A nanobody against acyl carrier protein, swap by swap

The starting design is a 124-residue nanobody that sits against a mostly helical face of the acyl carrier protein of Eubacterium cellulosolvens. Every structure and binding effect described here is inferred by computation, not observed in an experiment.

Target sequence: MLDTLQKIVAEILRLDYREVLPESTFFCDLGADSLDLYQIMIRVGEQFHIAISSEEFERVTTVSDVVDLIQKEVN

Starting nanobody: EVQLVESGGGLVQPGGSLRLSCAASGRTDSTKYMGWYRQAPGKGRELVAGIVSSNDLKGYADSVKGRFTISRDNAKNTLYLQMNSLRPEDTAVYYCAFRSSLGLLSRPEEWDYWGQGTLVTVSS

Predicted complex (target, then binder):
Amino acid sequence: MLDTLQKIVAEILRLDYREVLPESTFFCDLGADSLDLYQIMIRVGEQFHIAISSEEFERVTTVSDVVDLIQKEVN
Amino acid sequence: EVQLVESGGGLVQPGGSLRLSCAASGRTDSTKYMGWYRQAPGKGRELVAGIVSSNDLKGYADSVKGRFTISRDNAKNTLYLQMNSLRPEDTAVYYCAFRSSLGLLSRPEEWDYWGQGTLVTVSS
């Protein structure tokens, strides 16, 4: 799951996927803007077949926050 | 086939407000994502706001966040963009677009249906 998430983030942000770390912040570390994160979260919802609420989206800061979100819904 | 018709554009002073409407007709049952783009003179189209049809999850460009609100009325098949605190740099032709597939939302060529646009001019 982390590898797939890293590739999604890297494709949207035009990064090498190995630069996407669990502790990376989307806005500060990875340079995402608000639409980038929005697109990432939509792609994650489709890829992992999860529904992401507005509240969950607002709380996302790091890549690990998304990992936790996916693990919570898949389990 | 989906047909999109924008309305609500016009001339407004800085600090003013406008509400754009996008009336959709035809078969919209496969639409997953809807959005507003704008194109300023001499520039490419840029995504301004998007909304997911299944759960109304919304996203905004940083340049408009806090000033613009995307919304829709499913019963009327209408998409809205409420634009407040308008600035001269918001001057552009605004387009609504609908799509049925995931892809890069910032790529205008990946959207299935487009309106013809409505001009918004912010000037004193």

Residues are numbered sequentially along each chain, not by an antibody scheme. The nanobody's CDR2 loop gathers around target Y38, which forms backbone hydrogen bonds with binder G50, I51 and L57. Binder L57 also rests against target Y38, S54 and F57, while binder N55 hydrogen-bonds to the backbone of target I52. Binder V52 and Y33 cover target I42, and Y33 hydrogen-bonds to target E46.

In CDR3, binder L102 meets target E46, and binder L105 lies against target Y38 and Q39. The framework takes part too: binder L47 and A61 touch target L35, and binder D62 and K65 hydrogen-bond to target S34, leaving D62 near the like charge of target D33. Each mutant is made from the current lead, the best nanobody so far, and compared with it.

1. What does L102Q do in CDR3? It is predicted to improve binding, and the mutant becomes the current lead. Glutamine lies against target E46, as leucine did. Nearby, binder L104 reaches target I12, binder L105 shifts from target Y38 to I42, and binder S106 gains a backbone hydrogen bond to target Q39. The benefit may come from this resettling of the loop.

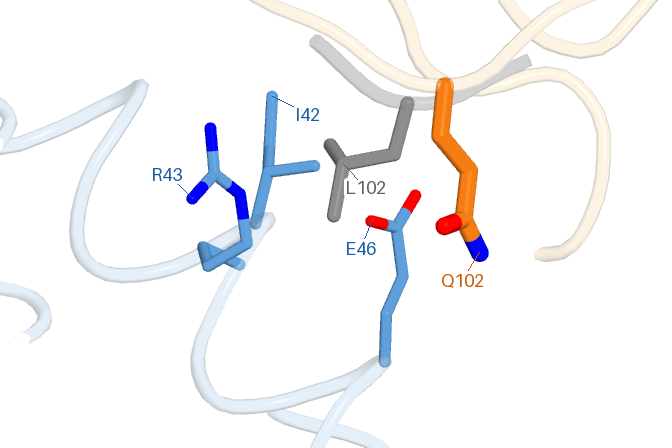
Binder swap L102Q, with the old side chain in gray, the new one in orange and target I42, R43 and E46 in blue. These views use one predicted model apiece and draw its polar contacts as dashes; only those that persist from model to model count as bonds in the text.

2. How does S106R fare, further along the same loop? The mutant ranks higher and takes over as the current lead. Serine's hydrogen bonds to target Q39 give way to salt bridges with target D33 and D36 and a contact with target L35, while binder L105 regains target Y38. Arginine seems well suited here, since it can lay its long stem along a leucine and bring a positive charge to the acidic patch beside it.

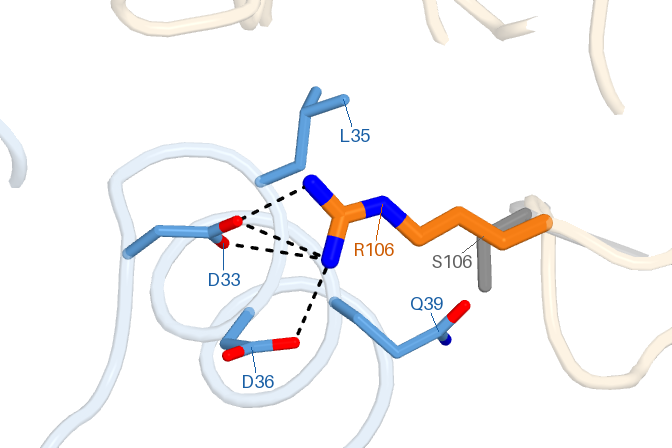
Binder swap S106R beside target D33, L35, D36 and Q39.

3. What happens with Y33I in CDR1? This swap is predicted to impair binding, so tyrosine stays. Isoleucine still touches target I42 but has no hydroxyl to hydrogen-bond with target E46, which probably explains part of the loss. Binder L104 also slips off target Q39, and binder R107 comes close to another positive residue, target R14.

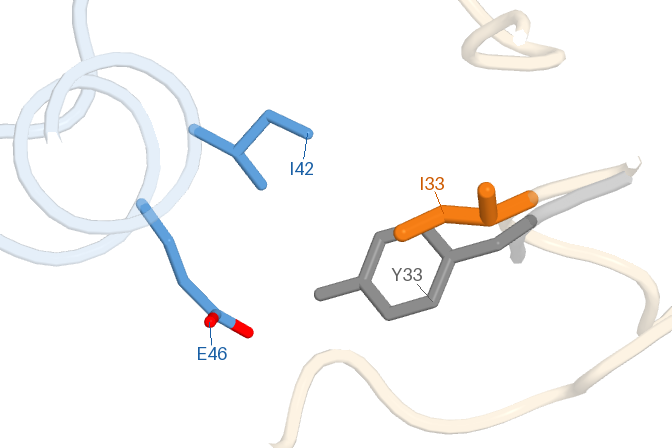
Binder swap Y33I with target I42 and E46.

4. And if L105E puts an acid into CDR3? It is predicted to boost binding and is carried forward. Leucine lay against target Y38 and made a backbone hydrogen bond to target Q39, whereas glutamate only grazes target Q39 and R43. Its neighbor, binder L104, takes over both of the old contacts and adds target I42. The gain plausibly comes from seating L104 better, since the glutamate itself does little at the interface.

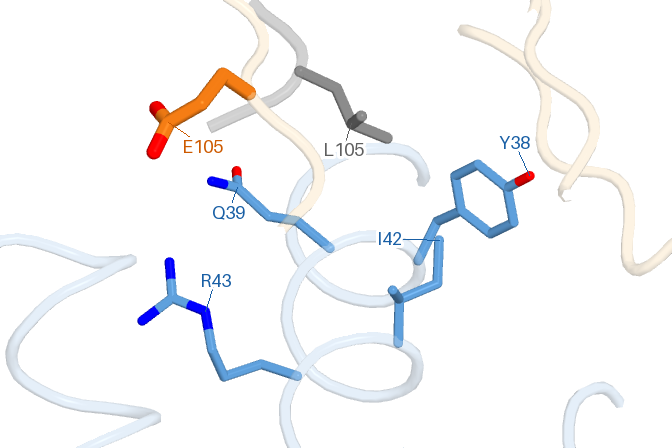
Binder swap L105E near target Y38, Q39, I42 and R43.

5. What comes of D29S/K58M, in CDR1 and CDR2? The mutant ranks about level with the current lead, and neither swap is kept. Binder position 29 has no lasting contact with the target as either aspartate or serine. At binder position 58, methionine skims target Y38 and F57 just as lysine does.

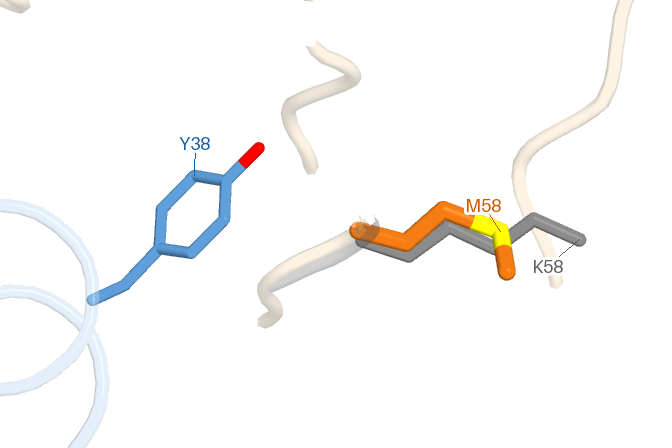
Binder swap K58M next to target Y38.

6. What is the effect of Q102V? Predicted binding is essentially unchanged, and glutamine stays. The shorter valine scarcely reaches target E46, so close contact there seems dispensable in this design. It also suggests that glutamine's earlier advantage over leucine is not simply a matter of polarity.

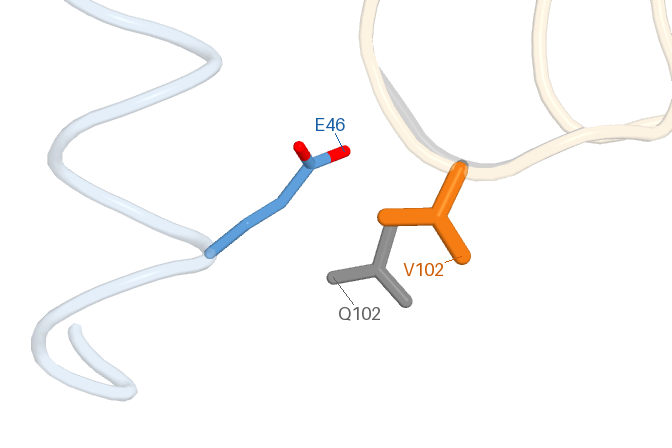
Binder swap Q102V next to target E46.

7. What if R106S brings back the original serine? The mutant ranks far lower and is dropped. Serine only brushes target Q39, giving up the salt bridges to target D33 and D36 and the contact with target L35. Binder Q102 and L104 also loosen from target E46 and Q39, respectively. A regained hydrogen bond from binder N55 to the backbone of target I52 evidently cannot compensate.

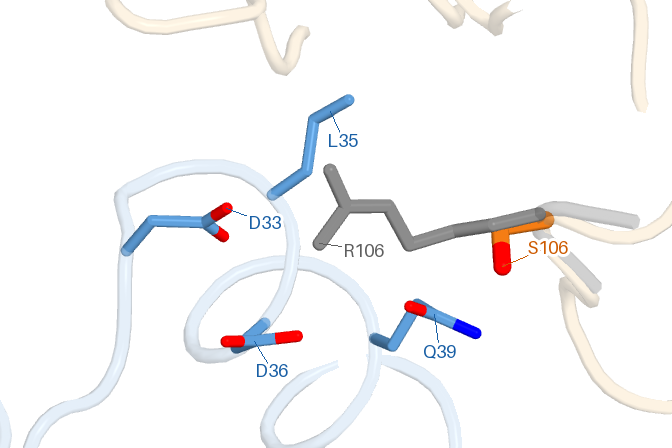
Binder swap R106S with target D33, L35, D36 and Q39.

8. How does I51L compare, in CDR2? It ranks about the same, so the current lead keeps isoleucine. Either residue hydrogen-bonds to target Y38 through its backbone, which may be why a side chain of similar size and character makes little difference.

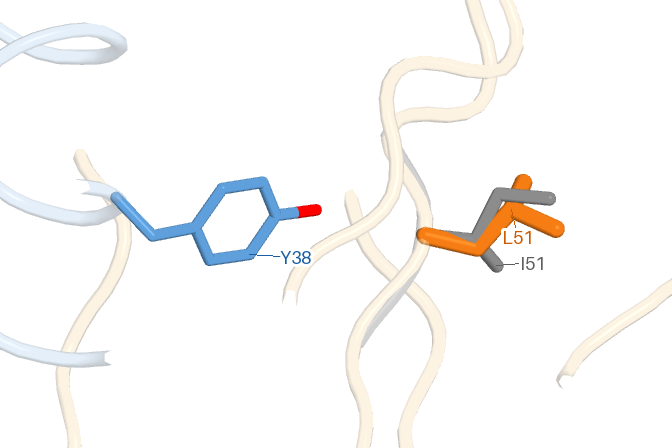
Binder swap I51L beside target Y38.

9. What do the adjacent swaps V52Q/S53A do? Together they are predicted to improve binding, and both enter the current lead. Binder Q52 keeps valine's contact with target I42 and adds a backbone hydrogen bond to target Y38, while binder position 53 has no steady contact before or after. Binder N55 now meets target A51 and hydrogen-bonds to the backbone of target I52, and binder L57 reaches target I42. CDR2 appears to fit more closely overall, though the credit cannot be assigned to either swap alone.

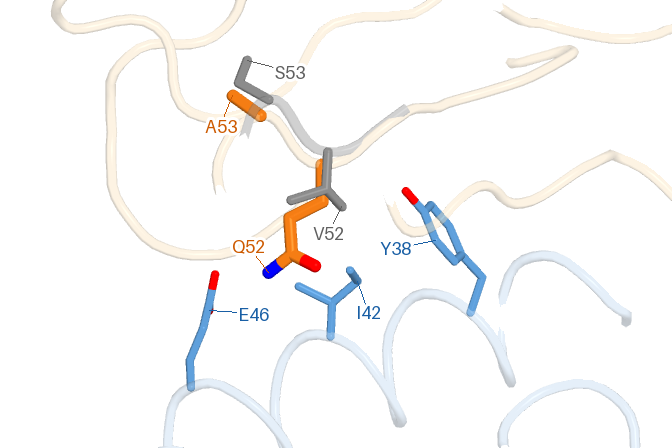
Binder swaps V52Q/S53A near target Y38, I42 and E46.

10. Where does Y33H/R106K land? It ranks lower, and neither swap is retained. Lysine preserves arginine's salt bridges to target D33 and D36 and its contact with target L35. Histidine stays on target I42 but loses the hydrogen bond to target E46, which gains one from the backbone of binder G103. Binder L57 also leaves target I42. The resemblance to Y33I points toward the missing tyrosine, but lysine may share the cost.

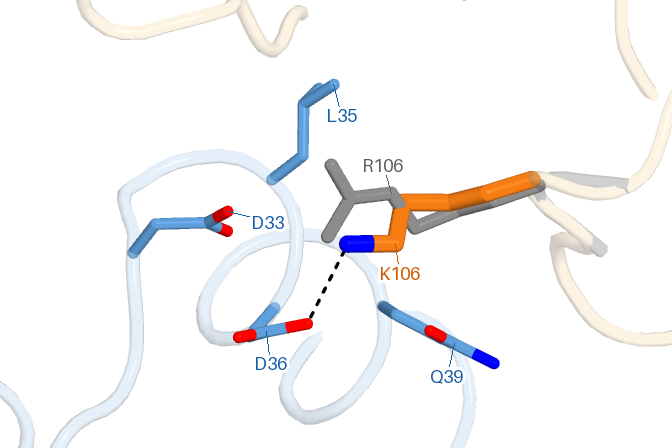
Binder swap R106K with target D33, L35, D36 and Q39.

11. What follows when G50L adds a side chain at the start of CDR2? The swap is predicted to diminish binding sharply, so glycine remains. Leucine touches target Y38, but the backbone hydrogen bond to that residue disappears, and binder L57 and L104 both lose target I42. Glycine probably leaves the room that the target's tyrosine needs to approach the binder's backbone.

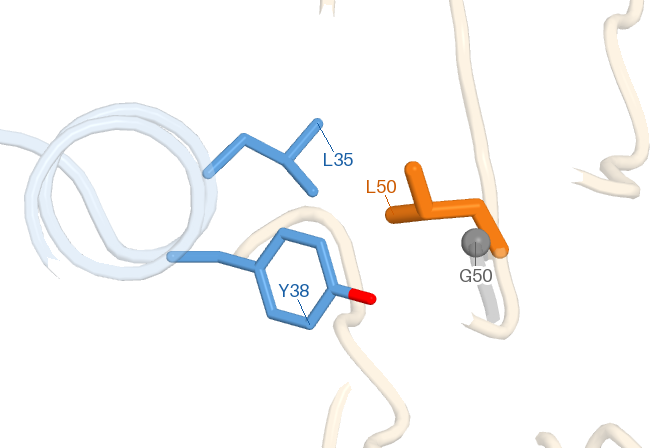
Binder swap G50L beside target L35 and Y38.

12. How does the interface respond to N55W in CDR2? The mutant ranks lower and is set aside. Tryptophan spreads over target I42, G45 and A51, and binder L57 gains target I52, but asparagine's hydrogen bond to the backbone of target I52 is gone. The wider contact seems a poor exchange for a well-placed polar bond.

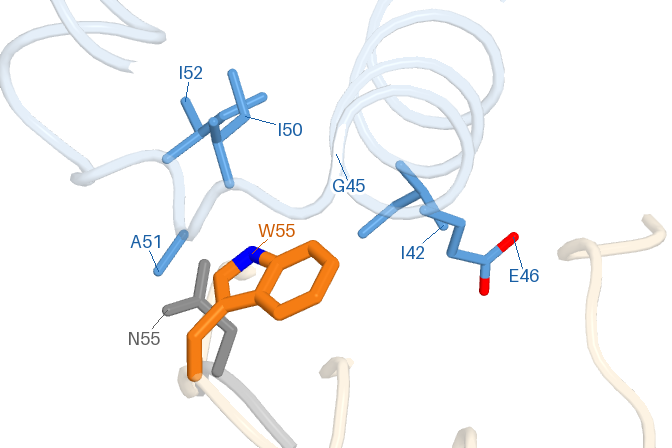
Binder swap N55W among target I42, G45, E46, I50, A51 and I52.

13. What does L104A change in CDR3? It is predicted to impair binding, and leucine is kept. Alanine still touches target Y38, Q39 and I42 and retains the backbone hydrogen bond to Q39, but it presumably buries less of that surface. Binder G50 also loses its hydrogen bond to target Y38, while binder G103 gains one to target E46.

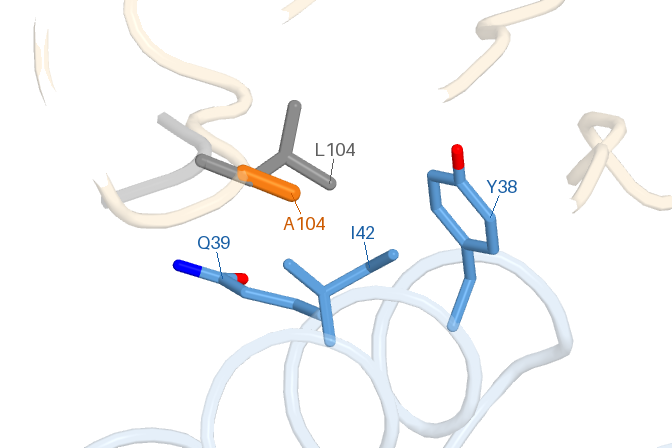
Binder swap L104A with target Y38, Q39 and I42.

14. How does R106S behave now that CDR2 carries V52Q/S53A? Once again it ranks far lower, and arginine stays. Serine makes no lasting target contact, so arginine's links to target D33, L35 and D36 all vanish. Binder L57 comes off target I42 as binder G103 gains a bond to target E46. The revised CDR2 apparently cannot stand in for the salt bridges.

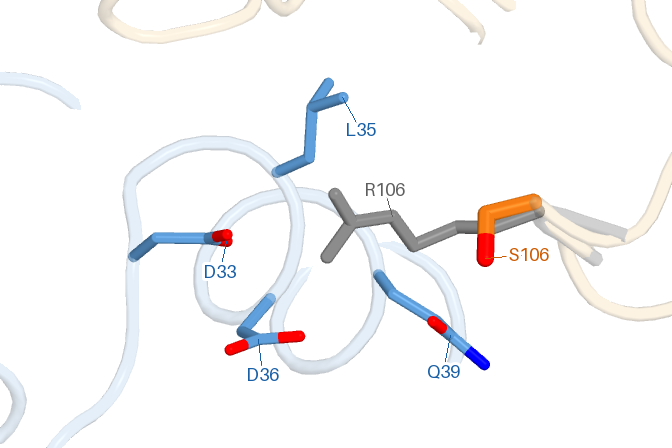
Binder swap R106S near target D33, L35, D36 and Q39.

15. What about N55I? This swap is predicted to diminish binding and is not adopted. Isoleucine keeps the contact with target A51, but its side chain cannot hydrogen-bond to the backbone of target I52, and binder L57 loses target I42. With tryptophan forfeiting the same bond, asparagine's amide looks like the feature that matters.

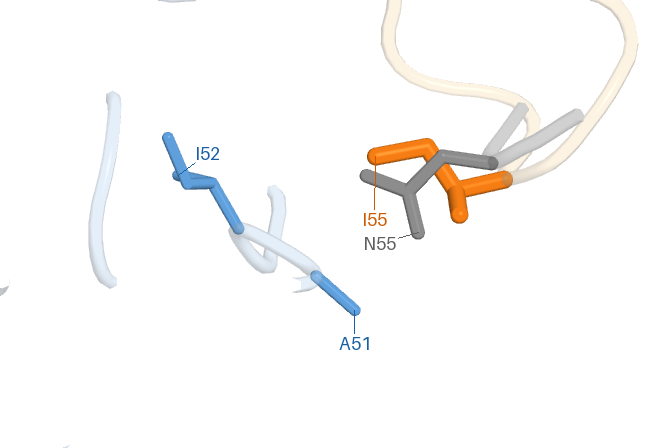
Binder swap N55I beside target A51 and I52.

16. What results from K58Y? The mutant ranks far lower, leaving the current lead as it is. Tyrosine, like lysine, makes only glancing contact with target Y38 and F57. Binder L57 loses target I42 and binder G103 gains a bond to target E46, but these shifts also accompany milder losses. The contacts do not explain so large a drop.

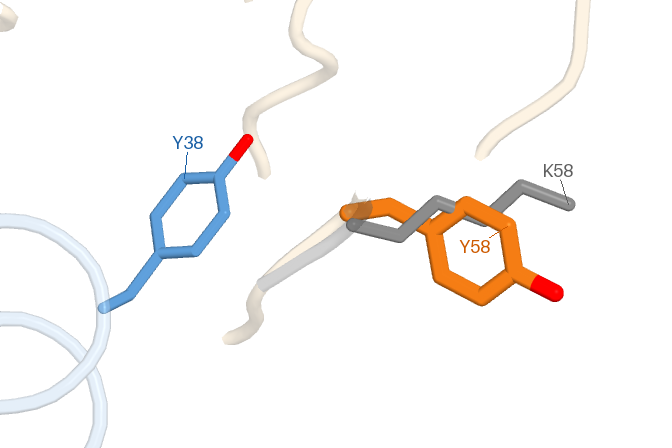
Binder swap K58Y next to target Y38.

17. How do the CDR2 swaps G50R/K58I fare together? They are predicted to impair binding severely, and both are discarded. The mutant cannot be placed reliably on the target, so its contacts are unknown. Crowding of target Y38 by arginine would fit the G50L result, but K58I may contribute too.

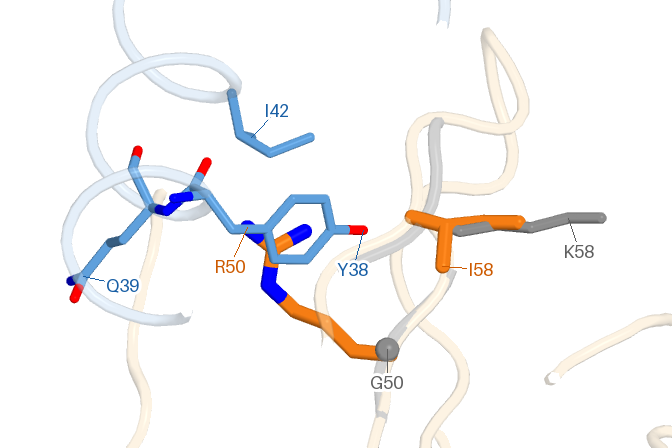
Binder swaps G50R/K58I laid onto the earlier design's pose, with target Y38, Q39 and I42.

18. What does an aromatic ring do in I51F? The mutant ranks far lower, so isoleucine stays. In the current lead, binder I51 only brushes target Y38. Phenylalanine makes a backbone hydrogen bond there, while binder L57 loses target I42. These changes hardly account for the size of the loss, though the tolerance of leucine earlier suggests that the ring may be too bulky for the base of CDR2.

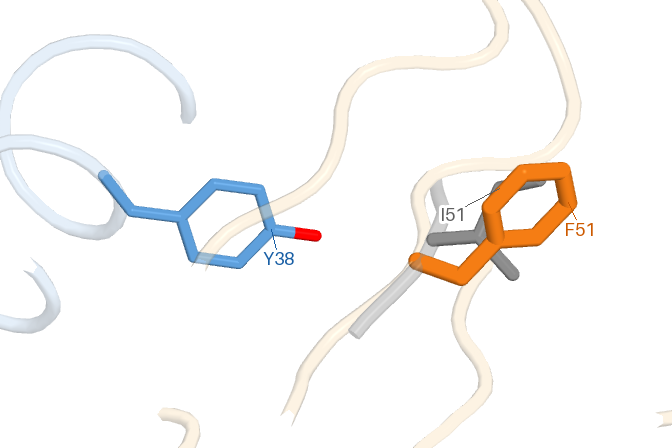
Binder swap I51F beside target Y38.

The best design overall carries V52Q/S53A/L102Q/L105E/S106R. It ranks far higher than the starting nanobody, and its interface is predicted with confidence.

Final nanobody: EVQLVESGGGLVQPGGSLRLSCAASGRTDSTKYMGWYRQAPGKGRELVAGIQASNDLKGYADSVKGRFTISRDNAKNTLYLQMNSLRPEDTAVYYCAFRSSQGLERRPEEWDYWGQGTLVTVSS

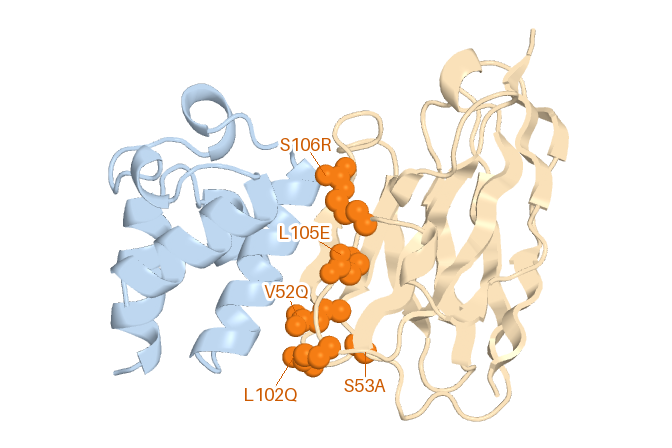
The whole final complex, with the target in pale blue, the binder in pale orange and the side chains that differ from the start as orange spheres.

What, then, does this target want from a binder? The predictions favor a close fit around target Y38 and I42. That means glycine at binder position 50, backbone hydrogen bonds from CDR2, and leucine-sized hydrophobic side chains at binder positions 57 and 104. Binder Q52 and A53 are favored as a pair. At target D33 and D36, the predictions call for a long, positive side chain at binder position 106, with arginine the best supported. Around these, they favor binder Y33, which both covers target I42 and hydrogen-bonds to target E46, and binder N55, which reaches the target's backbone. The framework contacts of binder L47, A61, D62 and K65 with target S34 and L35 persist, though no swap tests them.

Binder position 102 does about as well with valine as with glutamine, and position 105 does better with glutamate than with leucine. The predictions argue against adding bulk at binder position 50, placing aromatic rings at 51 or 58, shortening 104 or 106, and trading the hydrogen bonds of 33 or 55 for hydrophobic contact alone.